Student: The site on this target, a RING-type domain-containing protein from an Agaricomycetes fungus, features a tryptophan on a helix. What meets it?

The target sequence: MVQDILGPASPGAQGGAAPAGGADDEAATALQGRIEMQRRRVTKDGRVKLKLTLLGAVVDKCGICLSQFKDRDEAMLGPKCQHAYHDRCLRRWLAMNRTCPICREALSLGEE

The starting binder, an 84-residue minibinder: PREAIRRVLEKYGNGFLEFYLDIYEERLAAEELGEPFDPEEYFRDLFEIFWRYIKDELGDGPDREEAYEIFMEFARERLERRRQ

Predicted starting complex, target first:
Amino acid sequence: MVQDILGPASPGAQGGAAPAGGADDEAATALQGRIEMQRRRVTKDGRVKLKLTLLGAVVDKCGICLSQFKDRDEAMLGPKCQHAYHDRCLRRWLAMNRTCPICREALSLGEE
Amino acid sequence: PREAIRRVLEKYGNGFLEFYLDIYEERLAAEELGEPFDPEEYFRDLFEIFWRYIKDELGDGPDREEAYEIFMEFARERLERRRQ
Repeated sequence: MVQDILGPASPGAQGGAAPAGGADDEAATALQGRIEMQRRRVTKDGRVKLKLTLLGAVVDKCGICLSQFKDRDEAMLGPKCQHAYHDRCLRRWLAMNRTCPICREALSLGEE
Repeated sequence: PREAIRRVLEKYGNGFLEFYLDIYEERLAAEELGEPFDPEEYFRDLFEIFWRYIKDELGDGPDREEAYEIFMEFARERLERRRQ
């Protein structure tokens, strides 16, 4: 469904209304990892399907460049929302915005 | 309803949509050098992000097909401005 495009679905991702401003929770720190291909299958019509994970979470497309991940890509995972992004894309995005581009949860790179 | 949808898109126009339009243009340039790129799929995926923003702000009232049309008009307007 549409949530596959935005990464793994989680119960918290369907919260409805955007969180009200004024919460002073610290931004969650994105978790760095590397895309692992767990399974490669070829469908009957010749398409290649990949099961890809990032830190154990099933992922598909970068939430920023909207391209499908490749095996061994450097990537980052939002720890609360579990949306995924290339390392390079998230760094570029967070230089201008301080939230996940998909769900707008506060997000940071931390001290690295 | 059209005006309300456009207000949401405008709120996220400069900081969010323009970023994705930069990526779109970079992907087009890379396609000329042989990188695969499907612009139609790109904008369908991008719309899903902005549709979530529309639903977050306006609830379940907006019609999805109408919102898609308005989103595409809005994106085309911004792309045309870049070519002036």

Tutor: That is the target's Trp93, met by the binder's Phe16, Phe19 and Tyr20. Every structure and binding change here is a computational prediction, not an observation. Each trial mutates the working design, the best binder so far.

Student: Do Phe19 to Ile, Glu26 to Ser, Ile49 to Met and Glu57 to Tyr make the binder stickier?

Tutor: No, it is predicted to be far less sticky. In helix 2, Phe19 lies against the target's Ile64, Arg92, Trp93 and Met96, and Glu26 pairs with that arginine. Losing both ring and charge may be costly, but the variant has no reliable pose to inspect. We keep the starting design.

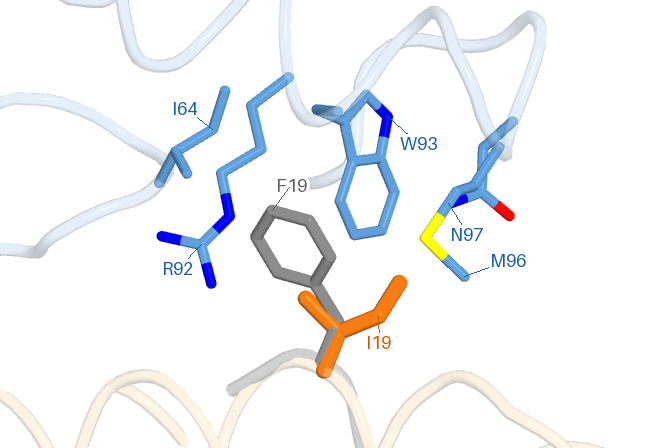
Phe19 to Ile, overlaid on the earlier pose near the target's Ile64, Arg92 and Trp93, with the old side chain gray, the new orange and the target's residues blue. Only one of the repeated predictions is pictured each time, with dashes for its possible hydrogen bonds; some don't hold up in repeat predictions, and the text doesn't count them.

Student: How do Leu46 to Phe, Glu48 to Ser, Ile49 to Leu and Tyr53 to Phe alter recognition?

Tutor: Predicted recognition worsens greatly, with no dependable pose. In helix 3, Leu46 and Ile49 rest on the target's Leu66 and Ile102, and new shapes may fit poorly. Phenylalanine also lacks the hydroxyl Tyr53 offers to the backbone of the target's Pro101.

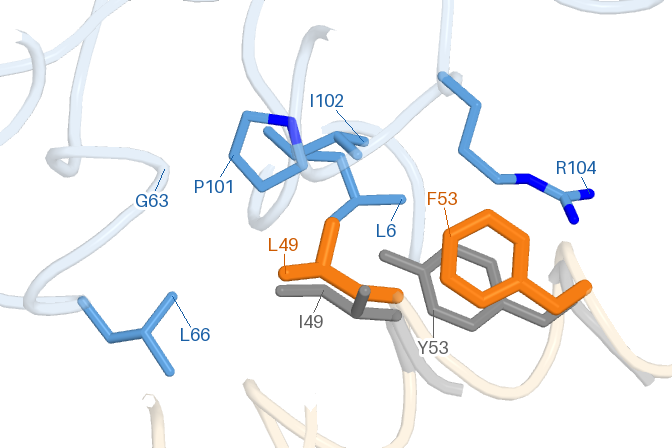
Ile49 to Leu and Tyr53 to Phe, overlaid on the earlier pose near the target's Pro101, Ile102 and Arg104.

Student: What do Phe16 to Trp, Phe19 to Tyr, Tyr20 to Val and Asp45 to Ser do to the interaction?

Tutor: They loosen it greatly in the model, leaving the placement uncertain. Tyr20 covers the target's Ile64 and Leu66 and hydrogen-bonds to its Gly63 backbone, a reach valine lacks. Serine cannot keep Asp45's salt bridge to the target's Lys61, and the larger rings may crowd its Trp93.

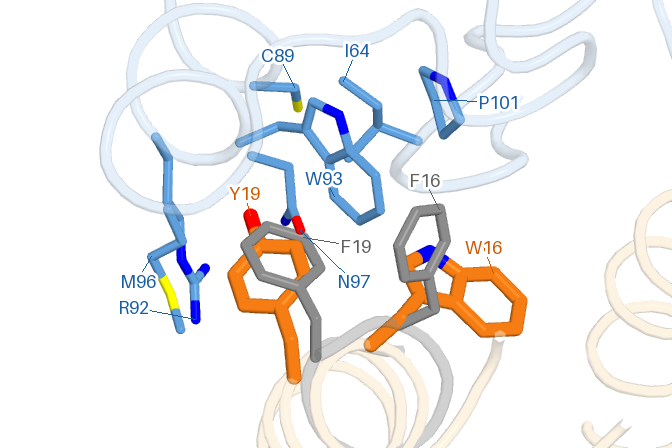
Phe19 to Tyr and Phe16 to Trp, overlaid on the earlier pose near the target's Ile64, Trp93 and Met96.

Student: Suppose we have Phe19 to Ile, Glu48 to Met, Arg52 to Tyr and Asp56 to Glu. What happens to binding?

Tutor: Predicted binding falls steeply, and no trustworthy pose emerges. Isoleucine again replaces a broad ring with a shorter, branched group. But Glu48, Arg52 and Asp56 also touch the target, at Val2, Cys103 and Arg104 respectively, so the cause remains open.

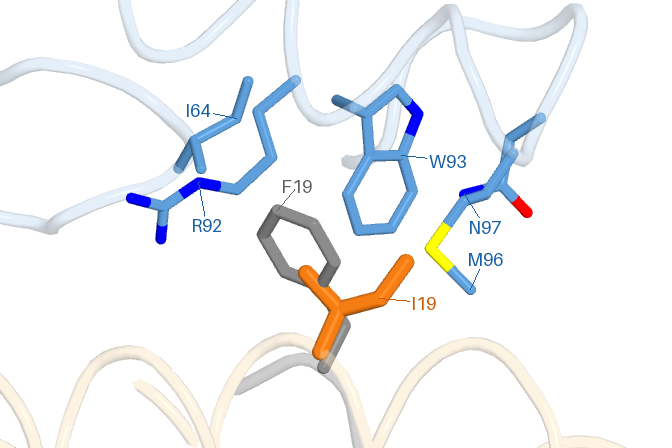
Phe19 to Ile beside the target's Ile64, Arg92, Trp93 and Met96.

Student: Is binding diminished with Glu31 to Ala, Asp60 to Tyr and Asp63 to Glu?

Tutor: No, it is predicted to be about the same. Glu31 in helix 2 and the other two, in a binder loop, make no lasting target contact before or after. The working design stays.

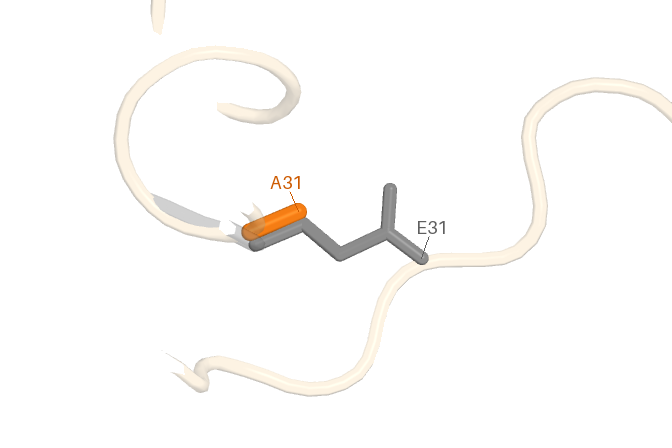
Glu31 to Ala, with no target residue close enough to draw.

Student: Do Tyr12 to Ile, Phe19 to Asn, Asp45 to Asn and Tyr53 to Arg make it stickier?

Tutor: No, far less sticky by prediction, without a credible pose. Tyr12, in helix 1, and Tyr53 both lie against the target's Arg104, and aromatic rings suit arginine's flat, charged end. Arg53 could repel it instead, while Asn19 brings a polar group to a largely greasy patch.

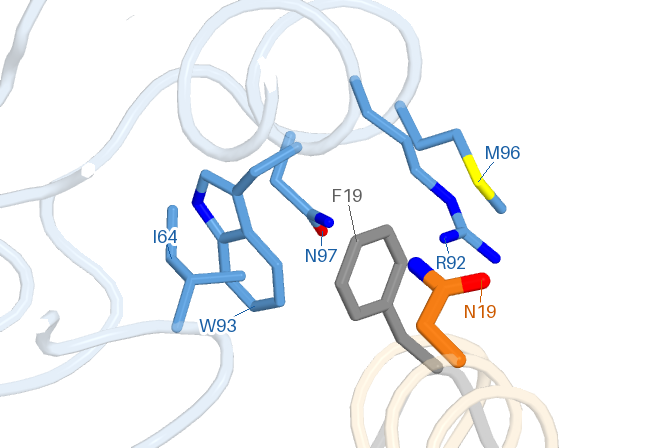
Phe19 to Asn, overlaid on the earlier pose near the target's Ile64, Trp93 and Met96.

Student: How do Phe19 to Tyr, Asp45 to Lys and Arg52 to Met alter recognition?

Tutor: It worsens greatly in the prediction, and the pose is unresolved. Lys45 puts a positive charge where aspartate paired with the target's Lys61. Tyr19 adds a hydroxyl that may be awkward to bury, though neither effect is isolated.

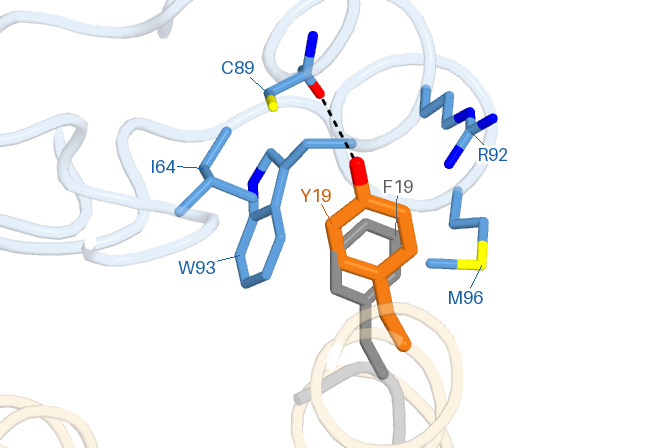
Phe19 to Tyr beside the target's Ile64, Arg92 and Trp93.

Student: What do Tyr12 to Arg, Gly15 to Ser and Glu57 to Asn do to the interaction?

Tutor: The modelled interaction loosens greatly, with no convincing placement. Tyr12 hydrogen-bonds to the target's Arg104, which Glu57 grazes, so adding a positive charge and removing a negative one plausibly makes it unwelcome. Serine may also strain the loop at Gly15.

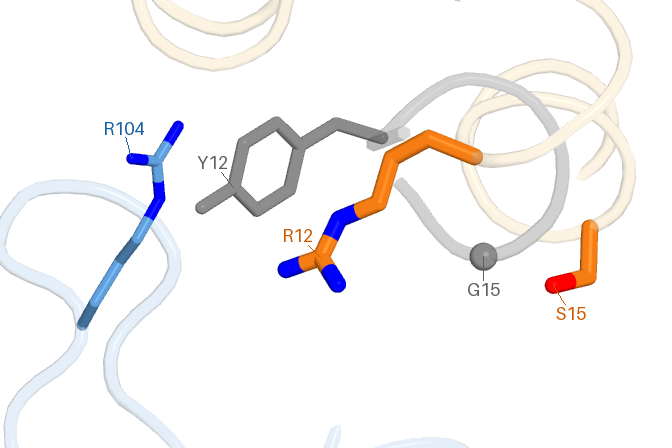
Tyr12 to Arg and Gly15 to Ser, with the target's Arg104.

Student: What happens to binding with Phe16 to Pro, Glu18 to Gly, Tyr42 to Phe and Glu73 to Asp?

Tutor: Predicted binding increases, and this becomes the working design. Pro16 still rests on the target's Trp93 and Phe42 on its Leu66, while positions 18 and 73 make no steady contact. Arg27 gains packing against the target's Ser67, but Tyr20 leaves its Trp93 and Ile23 its Ile64. Proline may steady the start of helix 2, though the contacts don't explain the gain.

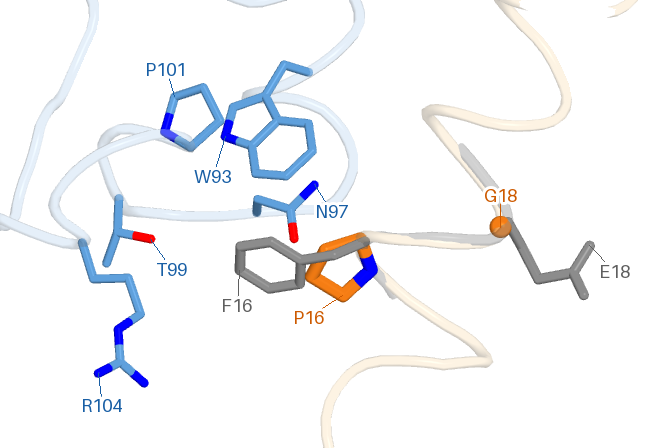
Phe16 to Pro and Glu18 to Gly, with the target's Trp93, Asn97 and Pro101.

Student: Is binding diminished with Phe19 to Ile, Glu26 to Tyr, Arg27 to Gln and Phe42 to Arg?

Tutor: Yes, greatly in the prediction, and the pose becomes unreliable. Both Phe19's ring and Glu26's charge disappear from beside the target's Arg92. Arg42 also brings a charge to the target's hydrophobic Leu66, previously met by an aromatic ring.

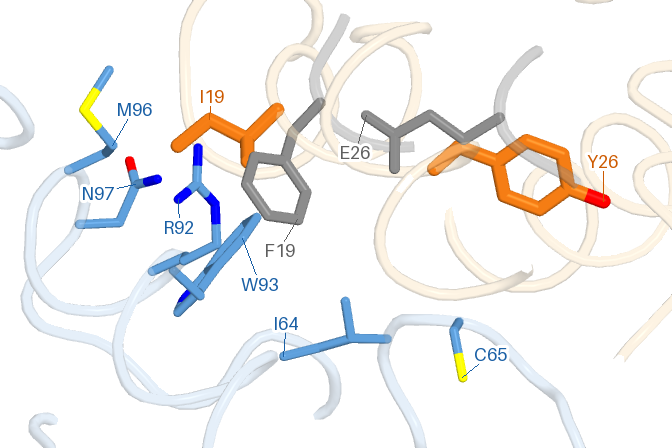
Phe19 to Ile and Glu26 to Tyr, with the target's Ile64, Arg92 and Trp93.

Student: Do Asn14 to Asp, Leu28 to Glu and Glu57 to Asp make it stickier?

Tutor: No, far less sticky in the model. Glu57 forms a salt bridge with the target's Arg104 in this working design, and the shorter aspartate loses it. The pose shifts: Tyr12 stops packing on that arginine, and Tyr20 leaves the target's Gly63 and Leu66. Positions 14 and 28 have no steady target contact, but might affect the binder's fold.

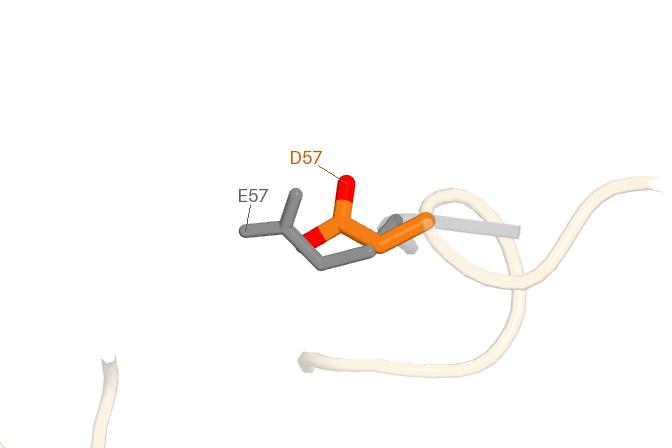
Glu57 to Asp, with the old binder overlaid on the new pose and no target residue close enough to draw.

Student: How do Tyr20 to Asn, Glu26 to Gln, Asp45 to Leu and Arg52 to Leu alter recognition?

Tutor: Predicted recognition worsens greatly, with no firm pose. Asparagine is probably too small to replace Tyr20 across the target's Ile64, Leu66 and Pro101. Gln26 and Leu45 also give up the charges that paired with the target's Arg92 and Lys61.

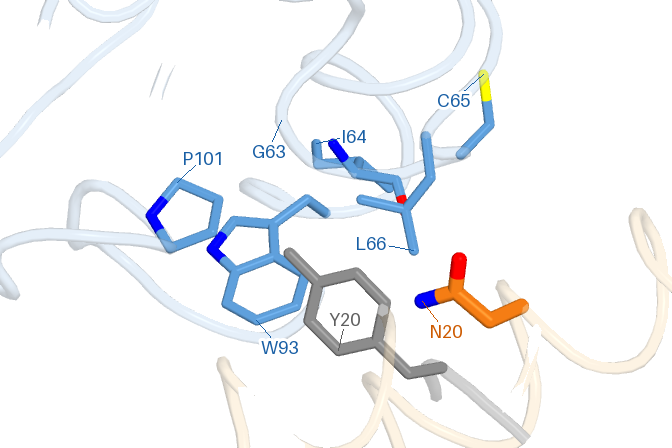
Tyr20 to Asn beside the target's Gly63, Ile64, Leu66 and Pro101.

Student: What do Glu31 to Ala, Arg52 to Tyr and Asp56 to Asn do to the interaction?

Tutor: They loosen it, the model says. Tyr52 keeps the target's Cys103 but loses its Ile102. Neutral Asn56 drops the salt bridge to the target's Arg104, and Tyr12's hydrogen bond there goes too. These losses are likelier causes than Ala31, which stays clear of the target.

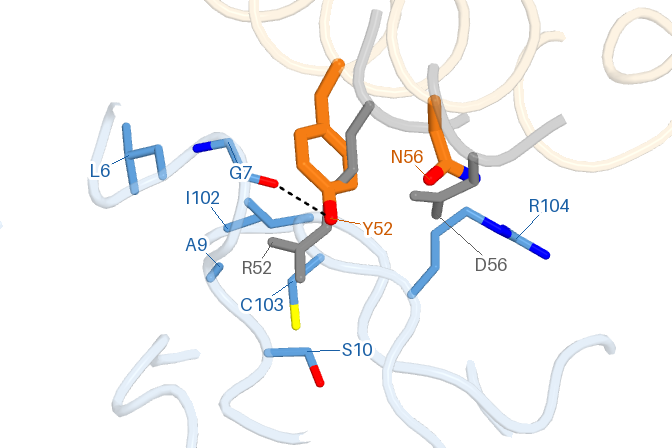
Arg52 to Tyr and Asp56 to Asn, with the target's Ile102, Cys103 and Arg104.

Student: What happens to binding with Glu26 to Gln, Arg27 to His, Tyr53 to Gln and Glu57 to Asp?

Tutor: It is predicted to drop sharply, leaving the pose in doubt. Arg27 hydrogen-bonds to the target's Ser67 and Cys65 backbone, which histidine may not reach. The other mutations disturb partners of the target's Arg92 and Arg104.

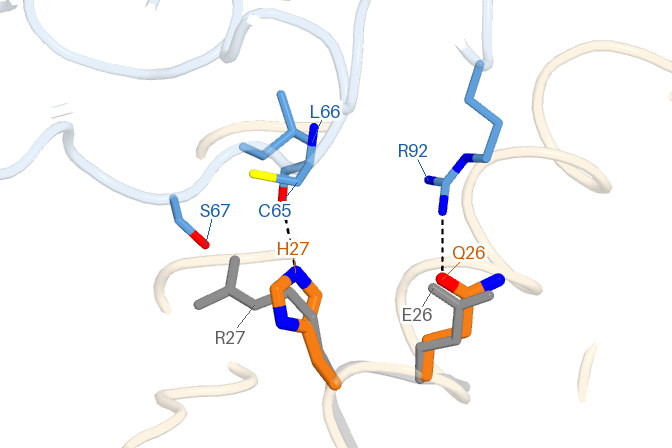
Arg27 to His and Glu26 to Gln, with the target's Cys65, Ser67 and Arg92.

Student: Is binding diminished with Gly13 to Ala, Asp22 to Thr and Glu65 to Ser?

Tutor: No, predicted binding is enhanced, and these mutations join the working design. Position 22 only brushes the target's Arg92 either way, the other two make no steady contact, and Tyr12 loses its packing on the target's Arg104. The contacts offer no explanation. Alanine might stabilise helix 1 better than glycine, but that is an inference.

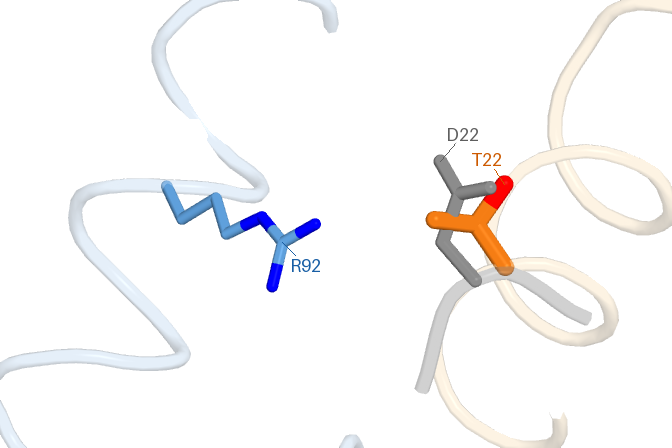
Asp22 to Thr beside the target's Arg92.

Student: Do Tyr20 to Ile, Glu26 to Met, Glu41 to Leu and Ile49 to Ser make it stickier?

Tutor: No, it is expected to be far less sticky, with no reliable placement. Isoleucine cannot supply Tyr20's hydrogen bond to the target's Gly63. The acids facing the target's Arg92 and Lys61 turn greasy, while Ser49 offers little to its hydrophobic Ile102.

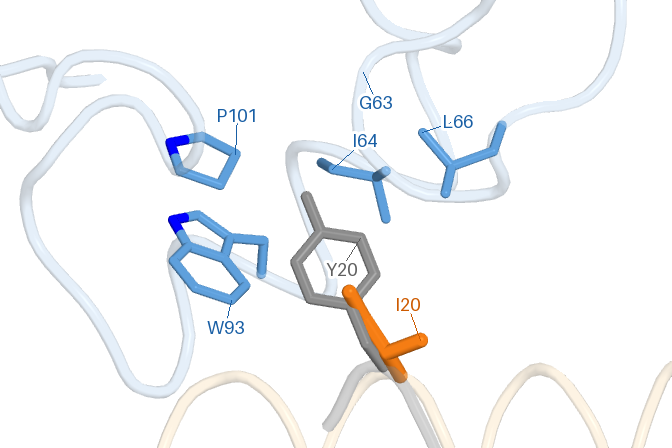
Tyr20 to Ile, overlaid on the earlier pose near the target's Gly63, Ile64 and Leu66.

Student: How do Arg27 to Gln, Glu41 to Asp and Asp56 to Leu alter recognition?

Tutor: It worsens in the model. Gln27 keeps the hydrogen bond to the target's Cys65 backbone but stops packing on its Ser67, and Asp41 still pairs with its Lys61. Leu56 merely grazes the target's Arg104. That salt bridge also vanished with Asn56, suggesting the charge matters.

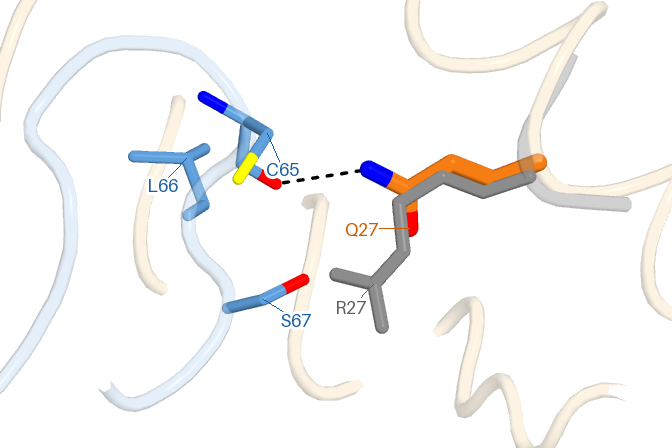
Arg27 to Gln beside the target's Cys65, Leu66 and Ser67.

Student: What do Tyr12 to His, Glu26 to Gly and Tyr53 to Arg do to the interaction?

Tutor: They are predicted to loosen it greatly, with no dependable pose. The target's Arg104 loses both tyrosine partners and gains a like-charged neighbour. Gly26 removes the salt bridge to the target's Arg92 and may weaken helix 2.

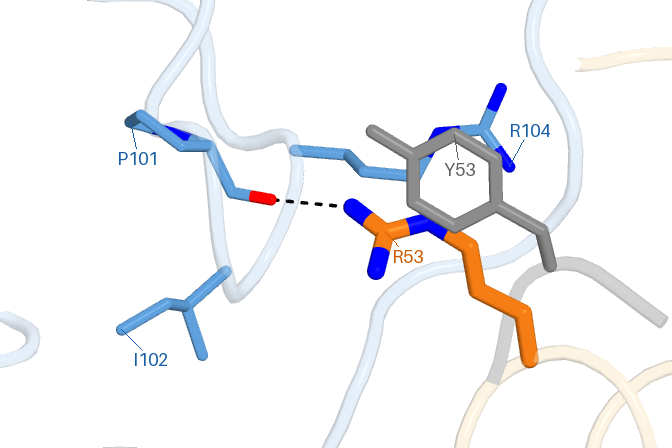
Tyr53 to Arg beside the target's Pro101, Ile102 and Arg104.

Student: What happens to binding with Asn14 to Asp, Trp51 to Leu and Glu57 to Asp?

Tutor: Predicted binding stays about level, so the working design stands. Glu57 now only skims the target's Arg104, and none of the new residues makes steady contact. Asp14 and Asp57 earlier accompanied a large loss alongside Leu28 to Glu. That casts suspicion on Glu28, although the working design has changed since.

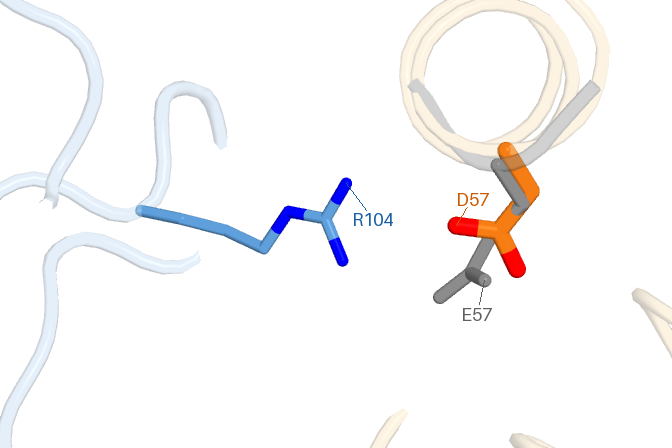
Glu57 to Asp, with the target's Arg104.

Student: Which design is best overall?

Tutor: The one carrying Gly13 to Ala, Phe16 to Pro, Glu18 to Gly, Asp22 to Thr, Tyr42 to Phe, Glu65 to Ser and Glu73 to Asp. It is predicted to bind far better than the start, with a confidently modelled interface.

Its sequence: PREAIRRVLEKYANGPLGFYLTIYEERLAAEELGEPFDPEEFFRDLFEIFWRYIKDELGDGPDRSEAYEIFMDFARERLERRRQ

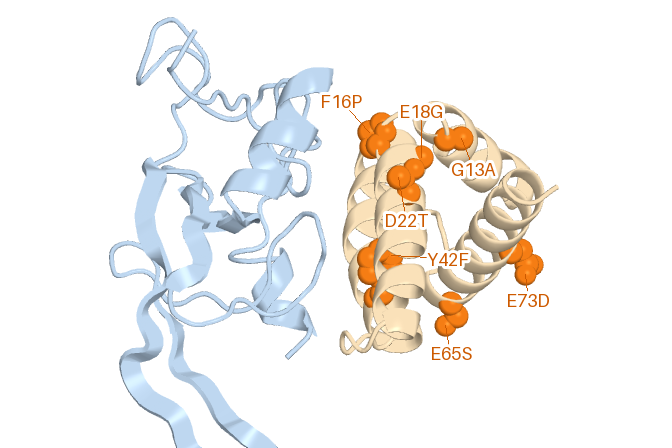
The final complex, with the target pale blue, the binder pale orange and side chains that differ from the start as orange spheres.

Student: So what does this target want from a binder?

Tutor: The predictions favor a hydrophobic centre supported by hydrogen bonds and acids. The binder's Phe19 covers the target's Ile64, Arg92 and Trp93, while Tyr20 combines packing with a bond to the target's Gly63 backbone. The binder's Phe42 and Leu46 meet the target's Leu66, Ile49 its Ile102, and Pro16 its Trp93. Long, polar Arg27 reaches the target's Cys65 and Ser67.

Around that centre, they favor acids facing the target's positive residues: Glu26 for Arg92, Glu41 and Asp45 for Lys61, and Asp56 for Arg104, which the binder's Tyr12 and Tyr53 also contact.

They disfavor replacing the aromatics at binder positions 12, 19, 20 and 53, neutralising those acids, or placing positive charges opposite the target's own. Since mutations always come in groups, each preference is an inference. The predicted gains come with changes at the rim or away from the interface, leaving those central side chains in place.